The site on this bacterial isochorismatase hydrolase posed a problem of mixed chemistry. Prolines and aliphatic side chains, which offer little hydrogen bonding, lay among amides and acidic groups that are costly to strip of water. A 63-residue minibinder had to accommodate both. All structures and binding effects described here were computed, and none was measured.

Target sequence: MTKTALIIVDMQNDFVLPNAPHCIEGAVPIIPNIQKVLYTFREKLLPVFHVYREYRADGSDIEKTRLDDFLGGTKYCVPRTKGCEIIDGLSPMDGEYRIVKNRFSGFMNTELDFILRRLKIERIVVCGIQYPNCIRATIYDGIALGYDVTLVTDATAAQTEEIAQANIMDIRNIGVECISTELLIEQA

Starting binder: SLSEEEREFFLALSKKLIKAFKKKGNSDKEELIEYAKEVGRFLFLNNPEQYDAFIEFFKKFIQ

Co-folded model of the target and the binder:
Amino acid sequence: MTKTALIIVDMQNDFVLPNAPHCIEGAVPIIPNIQKVLYTFREKLLPVFHVYREYRADGSDIEKTRLDDFLGGTKYCVPRTKGCEIIDGLSPMDGEYRIVKNRFSGFMNTELDFILRRLKIERIVVCGIQYPNCIRATIYDGIALGYDVTLVTDATAAQTEEIAQANIMDIRNIGVECISTELLIEQA
Amino acid sequence: SLSEEEREFFLALSKKLIKAFKKKGNSDKEELIEYAKEVGRFLFLNNPEQYDAFIEFFKKFIQ
Repeated sequence: MTKTALIIVDMQNDFVLPNAPHCIEGAVPIIPNIQKVLYTFREKLLPVFHVYREYRADGSDIEKTRLDDFLGGTKYCVPRTKGCEIIDGLSPMDGEYRIVKNRFSGFMNTELDFILRRLKIERIVVCGIQYPNCIRATIYDGIALGYDVTLVTDATAAQTEEIAQANIMDIRNIGVECISTELLIEQA
Repeated sequence: SLSEEEREFFLALSKKLIKAFKKKGNSDKEELIEYAKEVGRFLFLNNPEQYDAFIEFFKKFIQ
């Protein structure tokens, strides 16, 4: 009876595909697990939120610390580019929510909290990329905003396993339920 | 025949899949191929010719 929503973070071509300029090393291997979680939520008609990053091509809305690399290198997550799109295997369906962000947290300056409150969501289930950045910031904001938060540990990735484990430790310590894809599916 | 860009993409993808599979403690070649098919179905969902080319590439790569 706990009203639950799925939050999938940053599973975009520019972060996931091999050869992408900002590929997260662990992203490809977790795709099957994210799909299992997504399928479960769709089958149960539970809300799904696709949280993803967009940056204007002129760099006007990117974080200050990323601006020089963005303007001086390959631009990424630019709206209406293939790189900005969510990977084909996780494409949003009609009735699912698209939350566009230009910061680490999915909550910062977005409509995510507003929509979750409107739907009376009590619990968010978080997966995607990357543990030390968008995943971490979104989870910490979720806890601070009073949500029950579940992290799906093998449907979430970082550049290295060491980074993933360090973040799992910190996230568990603030009261987040950290469980596998298989255990999440069993609970549903 | 694969373009240079496609070959580089498939090579990068293959290396990632093998590394991830070995972390699971599994060295079964047939299970590795099935893992690659699973990931490939999602990555190449709308491009079946590229999927087939990738699986052919992957099988040769792990020989």

The binder's first helix lay along target Leu17, Pro18, Asn19, Glu25, Val28 and Pro29. Its second helix and the following loop met target Ile31, Pro32, Gln35, Asp88 and Gly89. Each mutant was compared with the parent sequence, meaning the best design up to that point.

The complex with the E8Q, F9V mutant was predicted to be less tight than the starting one. In the first helix, Glu8 had only grazed target Asn19, whereas Phe9 covered target Leu17, Pro18 and Asn19. The mutant could not be placed reliably. Valine probably lacked the ring's reach, although the two replacements were not separated.

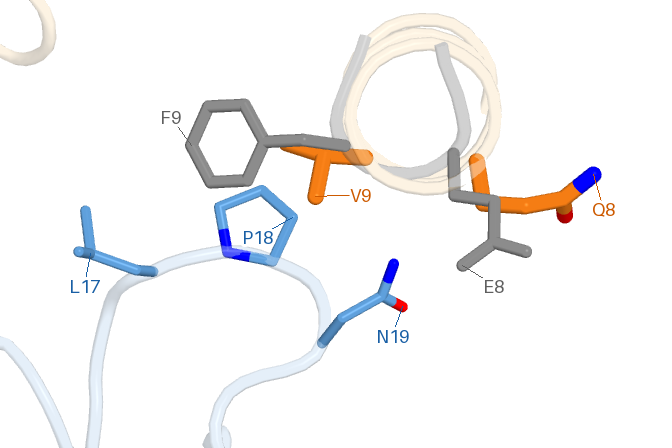
E8Q and F9V beside target Leu17, Pro18 and Asn19, with old side chains gray, new ones orange and target residues blue. The close-ups each come from a single predicted structure, whose polar contacts are dashed; the description keeps to bonds found in a majority of the models.

In the E38Y, V39S mutant, the modelled interaction was greatly weakened. Both original residues, in the second helix, rested against target Pro32. No dependable binding geometry emerged, but a small polar serine seemed a poor partner for a proline ring.

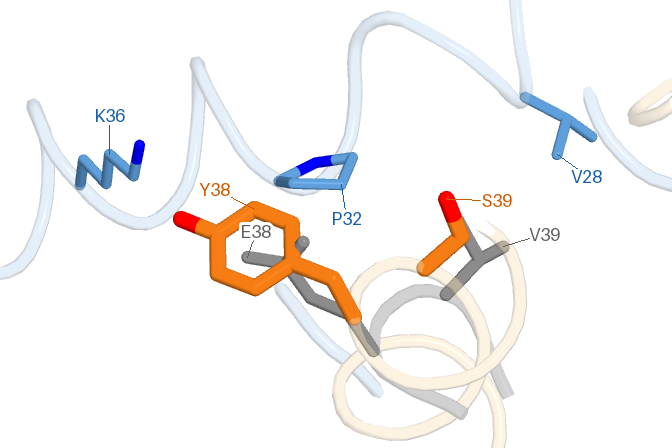
E38Y and V39S with target Val28, Pro32 and Lys36.

For K16Y with L43F, predicted affinity was far lower. Binder Lys16 had lain against target Pro18 and formed a salt bridge with Glu25, while Leu43 met target Ile31. Either aromatic ring might have crowded the interface, though the mutant's position was too uncertain to tell.

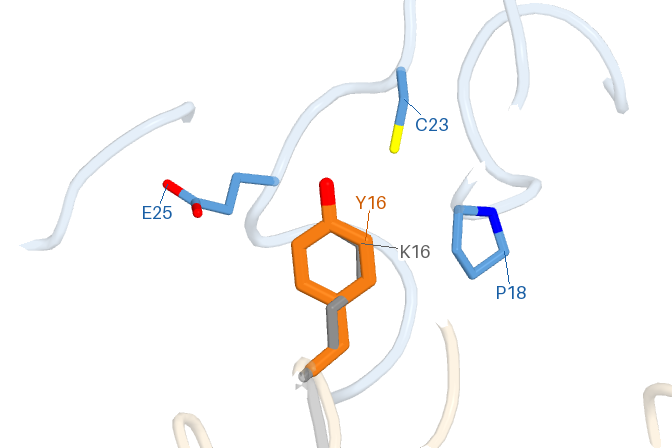
K16Y near target Pro18, Cys23 and Glu25.

L43I alone brought a large predicted loss of affinity and left the binding mode unresolved. Isoleucine is about as large and hydrophobic as leucine but branches closer to the backbone. The contact with target Ile31, or the second helix supporting it, therefore seemed sensitive to shape.

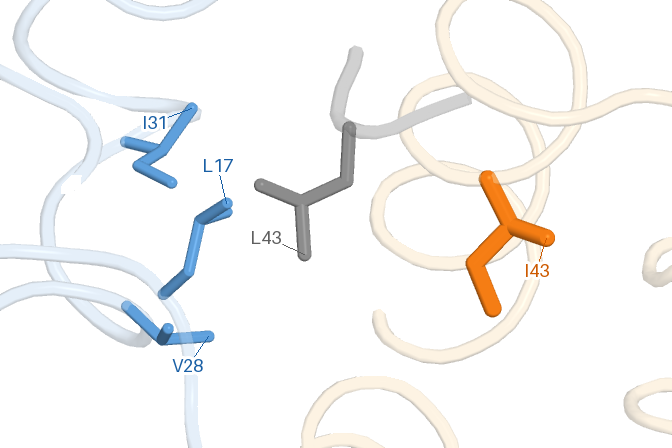
L43I overlaid on the parent's pose, with target Leu17, Val28 and Ile31.

The A12G, V39E mutant was computed to bind far more weakly, with no trustworthy arrangement on the target. Binder Ala12 had just brushed target Pro18 and Asn19, and Val39 had leaned on Pro32. Glycine may have loosened the first helix, or glutamate may have forced a charge against nonpolar surface.

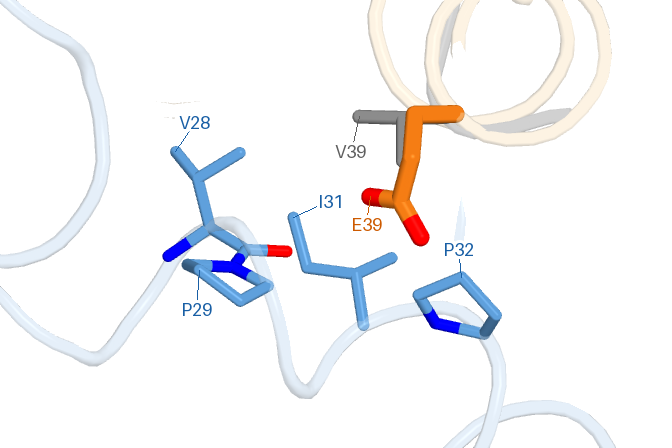
V39E overlaid on the parent's pose, with target Val28, Pro29, Ile31 and Pro32.

The predicted consequence of K16I with D28S was much stronger binding. Binder Ile16 gave up the salt bridge but lay against target Pro18, Glu25 and Pro29, adding a second proline to its partners. Loop residue 28 of the binder made no lasting target contact as either aspartate or serine. Broader nonpolar packing was the likelier explanation, although an indirect contribution from serine remained possible. This mutant became the parent sequence.

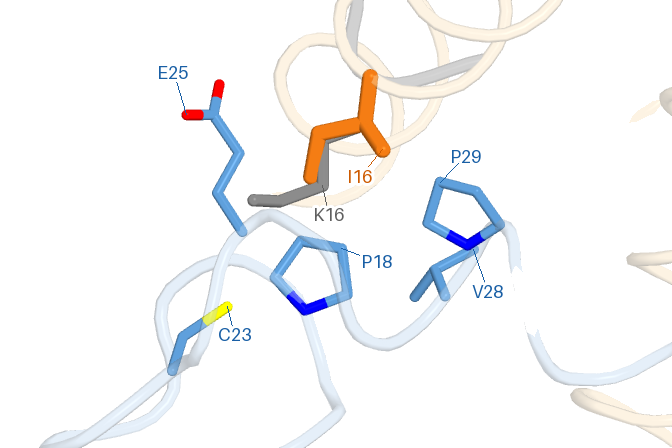
K16I among target Pro18, Cys23, Glu25, Val28 and Pro29.

The I16T, K23Y mutant was expected to form a far looser complex. Threonine kept isoleucine's branching but offered less carbon, plus a hydroxyl, to the target prolines. Tyrosine removed the charge with which binder Lys23, in the first helix, had paired with target Glu161. Without a credible model of the complex, neither could be singled out.

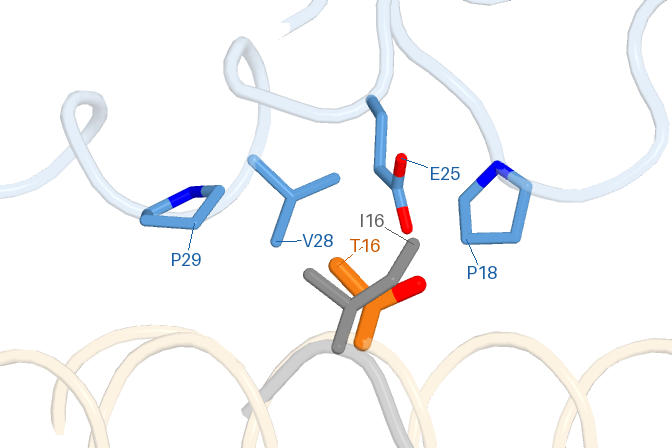
I16T with target Pro18, Glu25, Val28 and Pro29.

In the A12R, E38Y mutant, the predicted interaction was preserved, and the parent sequence was retained. Arg12 reached target Pro18 more fully than alanine had and hydrogen-bonded to its backbone, while Tyr38 maintained the contact with target Pro32. Tyrosine's acceptability here cast suspicion on V39S in the earlier pair, although the background differed.

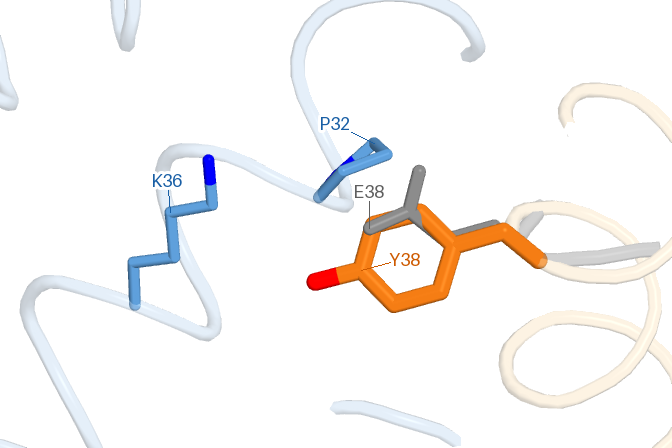
E38Y beside target Pro32 and Lys36.

With F9L and L13F, computed affinity was much lower. Binder Phe9 had covered target Leu17 and Pro18, and Leu13, a helical turn away, had met Pro18 and Val28. The swap preserved composition yet gave no reliable placement, suggesting that where the bulk sat mattered more than total hydrophobicity.

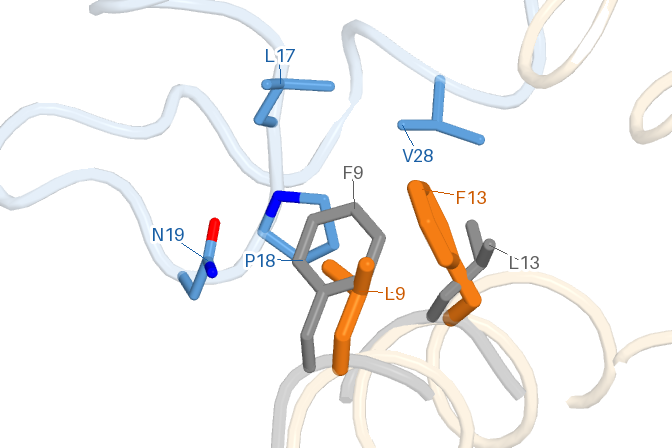
F9L and L13F with target Leu17, Pro18, Asn19 and Val28.

E38M with L45Q gave a predicted loss of affinity. Met38 still met target Pro32, but in the binder loop Gln45 only skimmed target Gln35, Asp88 and Gly89, where leucine had rested on Asp88. Binder Leu13 also lost target Val28, and Phe42 lost its backbone hydrogen bond to target Gly89. A polar residue at 45 may have seated this end less firmly.

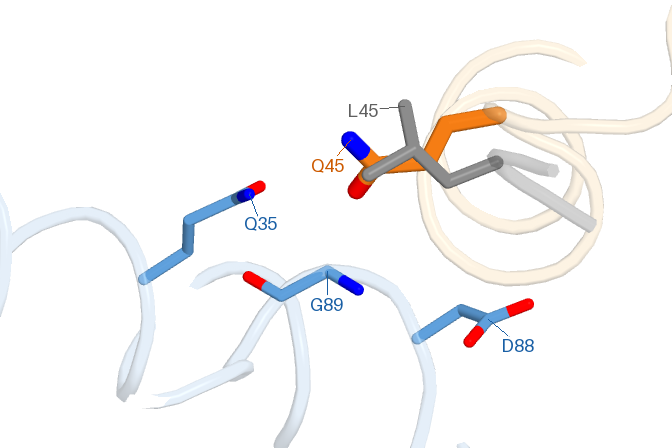
L45Q near target Gln35, Asp88 and Gly89.

The L13F, L43A mutant was predicted to bind much more weakly, and its orientation remained uncertain. The replacements added bulk where Leu13 had met target Pro18 and Val28, and removed it where Leu43 had met target Ile31. Crowding at the first position or a cavity at the second could have been responsible.

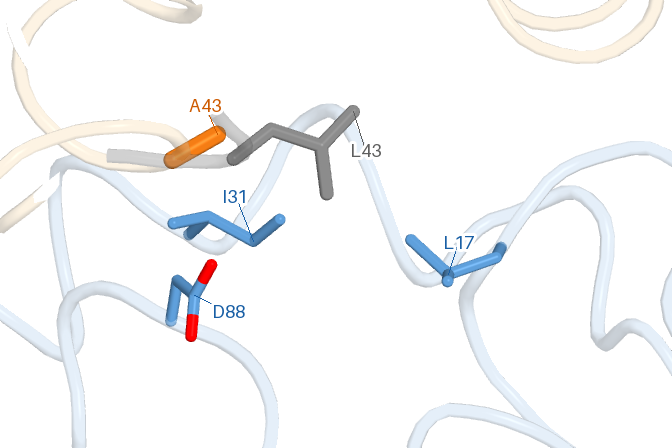
L43A with target Leu17, Ile31 and Asp88.

F42I strengthened the modelled binding and was carried forward. Like phenylalanine, this second-helix isoleucine contacted target Ile31, Pro32, Gln35 and Gly89 and kept the backbone hydrogen bond to Gly89. The gains lay elsewhere: binder Ile16 now reached target Val28, and Leu45 reached Gly89. The smaller side chain apparently let the binder settle more closely.

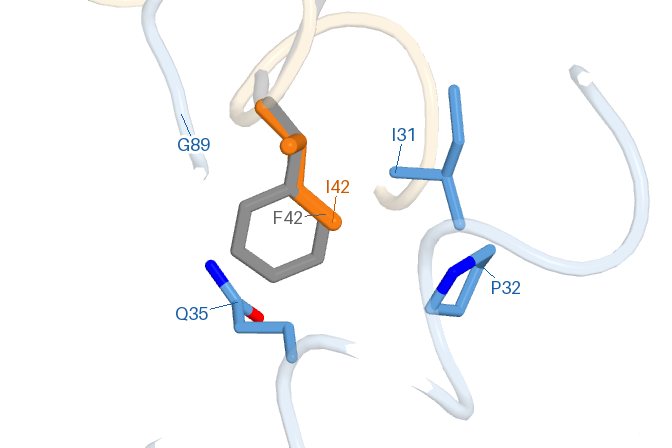
F42I against target Ile31, Pro32, Gln35 and Gly89.

The complex with the A20P, E38V mutant was computed to be less tight. Proline at binder position 20 lost alanine's contact with target Pro29, perhaps by distorting the first helix, since proline has no backbone amide hydrogen. Val38 still touched target Pro32, but binder Ile42 no longer did.

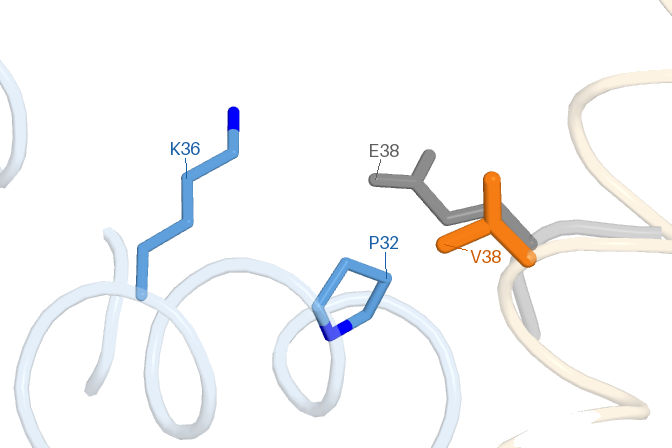
E38V beside target Pro32 and Lys36.

In the I42F, N46G mutant, the predicted interaction was weakened. Phe42 kept its backbone hydrogen bond, but both it and Leu45 lost their packing against target Gly89. In the binder loop, Gly46 gave up asparagine's contact with target Asp88. The result agreed with the earlier preference for isoleucine, though glycine may have contributed.

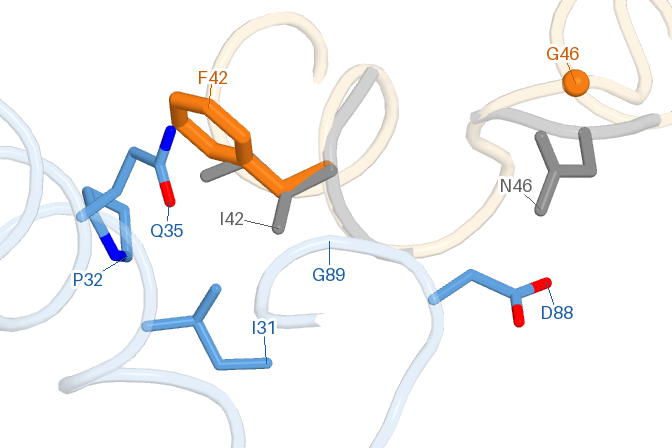
I42F and N46G with target Ile31, Pro32, Gln35, Asp88 and Gly89.

For L45I with N46K, predicted affinity was higher, and this mutant became the parent sequence. Ile45 held on to target Asp88 but not Gly89. Lys46 kept asparagine's contact with Asp88 and added a salt bridge to it. The charge pairing was a plausible source of the gain, but lysine was never tested alone.

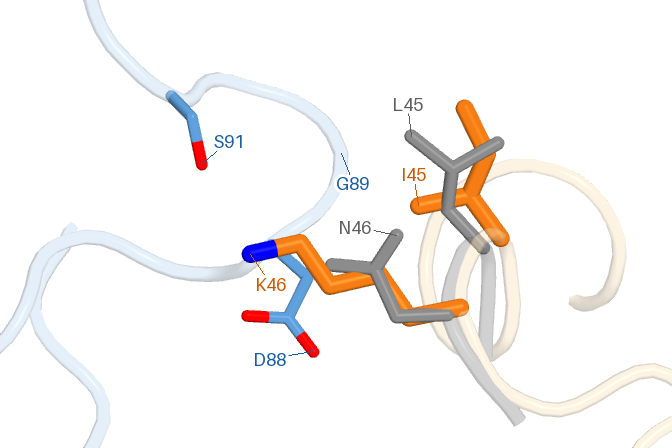
L45I and N46K beside target Asp88, Gly89 and Ser91.

R41K left predicted affinity about level and was not adopted. Neither residue at this second-helix position engaged the target consistently, and the positive charge was conserved.

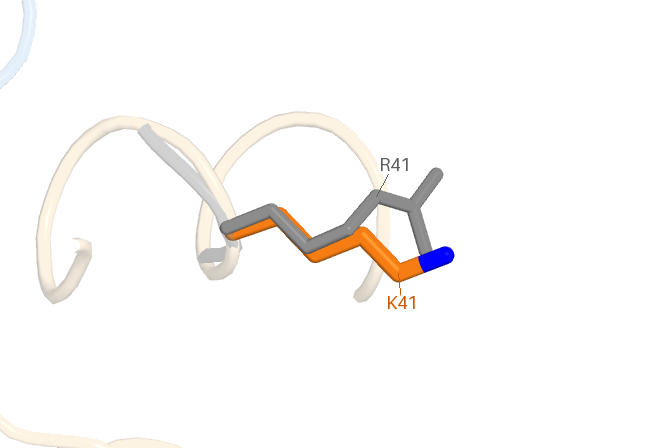
R41K, with no target residue close enough to be drawn.

The N26K, Y35F mutant was expected to bind about as strongly as the parent sequence, which was kept. Binder loop position 26 stayed clear of the target with either residue. In the second helix, Phe35 rested on target Pro29, which tyrosine had only grazed, but the fuller contact brought no evident benefit.

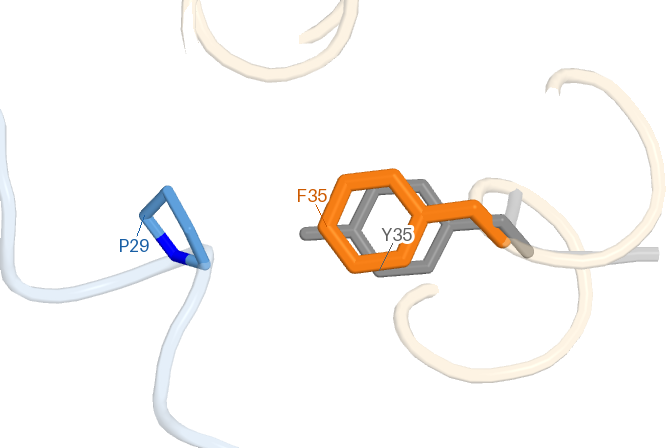
Y35F beside target Pro29.

The best design overall carried K16I, D28S, F42I, L45I and N46K. It was predicted to bind far more strongly than the starting binder, with a confidently modelled interface.

Final binder: SLSEEEREFFLALSKILIKAFKKKGNSSKEELIEYAKEVGRILFIKNPEQYDAFIEFFKKFIQ

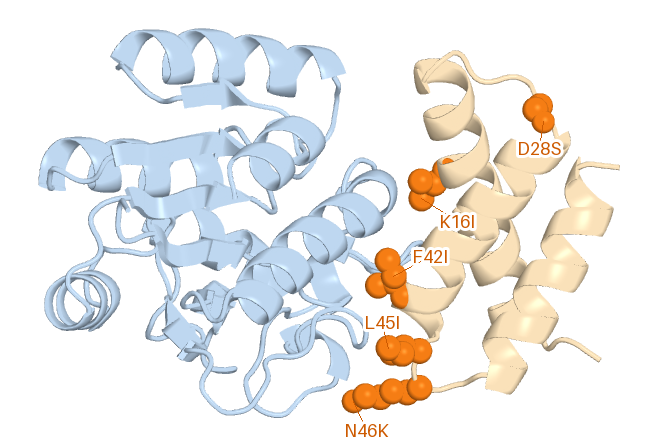
The final complex, with the target pale blue, the binder pale orange and side chains that differ from the start shown as orange spheres.

Taken together, the predictions favored closely fitted nonpolar side chains along the target's prolines. On the first helix, these were Phe9 over target Leu17 and Pro18, Leu13 and Ile16 against Pro18 and Val28, and Ile16 and Ala20 against Pro29. On the second, they were Val39 at target Pro32, Leu43 at Ile31, and Ile42 across Ile31, Pro32, Gln35 and Gly89, with its backbone hydrogen-bonded to Gly89. The clearest evidence, from single replacements, favored isoleucine over phenylalanine at 42 and leucine over isoleucine at 43.

Polar contacts belonged around this core, where binder Lys19 paired with target Glu25, Lys46 paired with Asp88 beside the nonpolar Ile45, and Glu8 made a backbone hydrogen bond with Asn19. Binder positions 26, 35, 38 and 41 appeared more forgiving. On the less certain evidence of paired replacements, the predictions argued against polar residues at 39 and 45, threonine at 16, aromatic rings at 13 and 16, a smaller residue at 9, and glycine or proline within the first helix.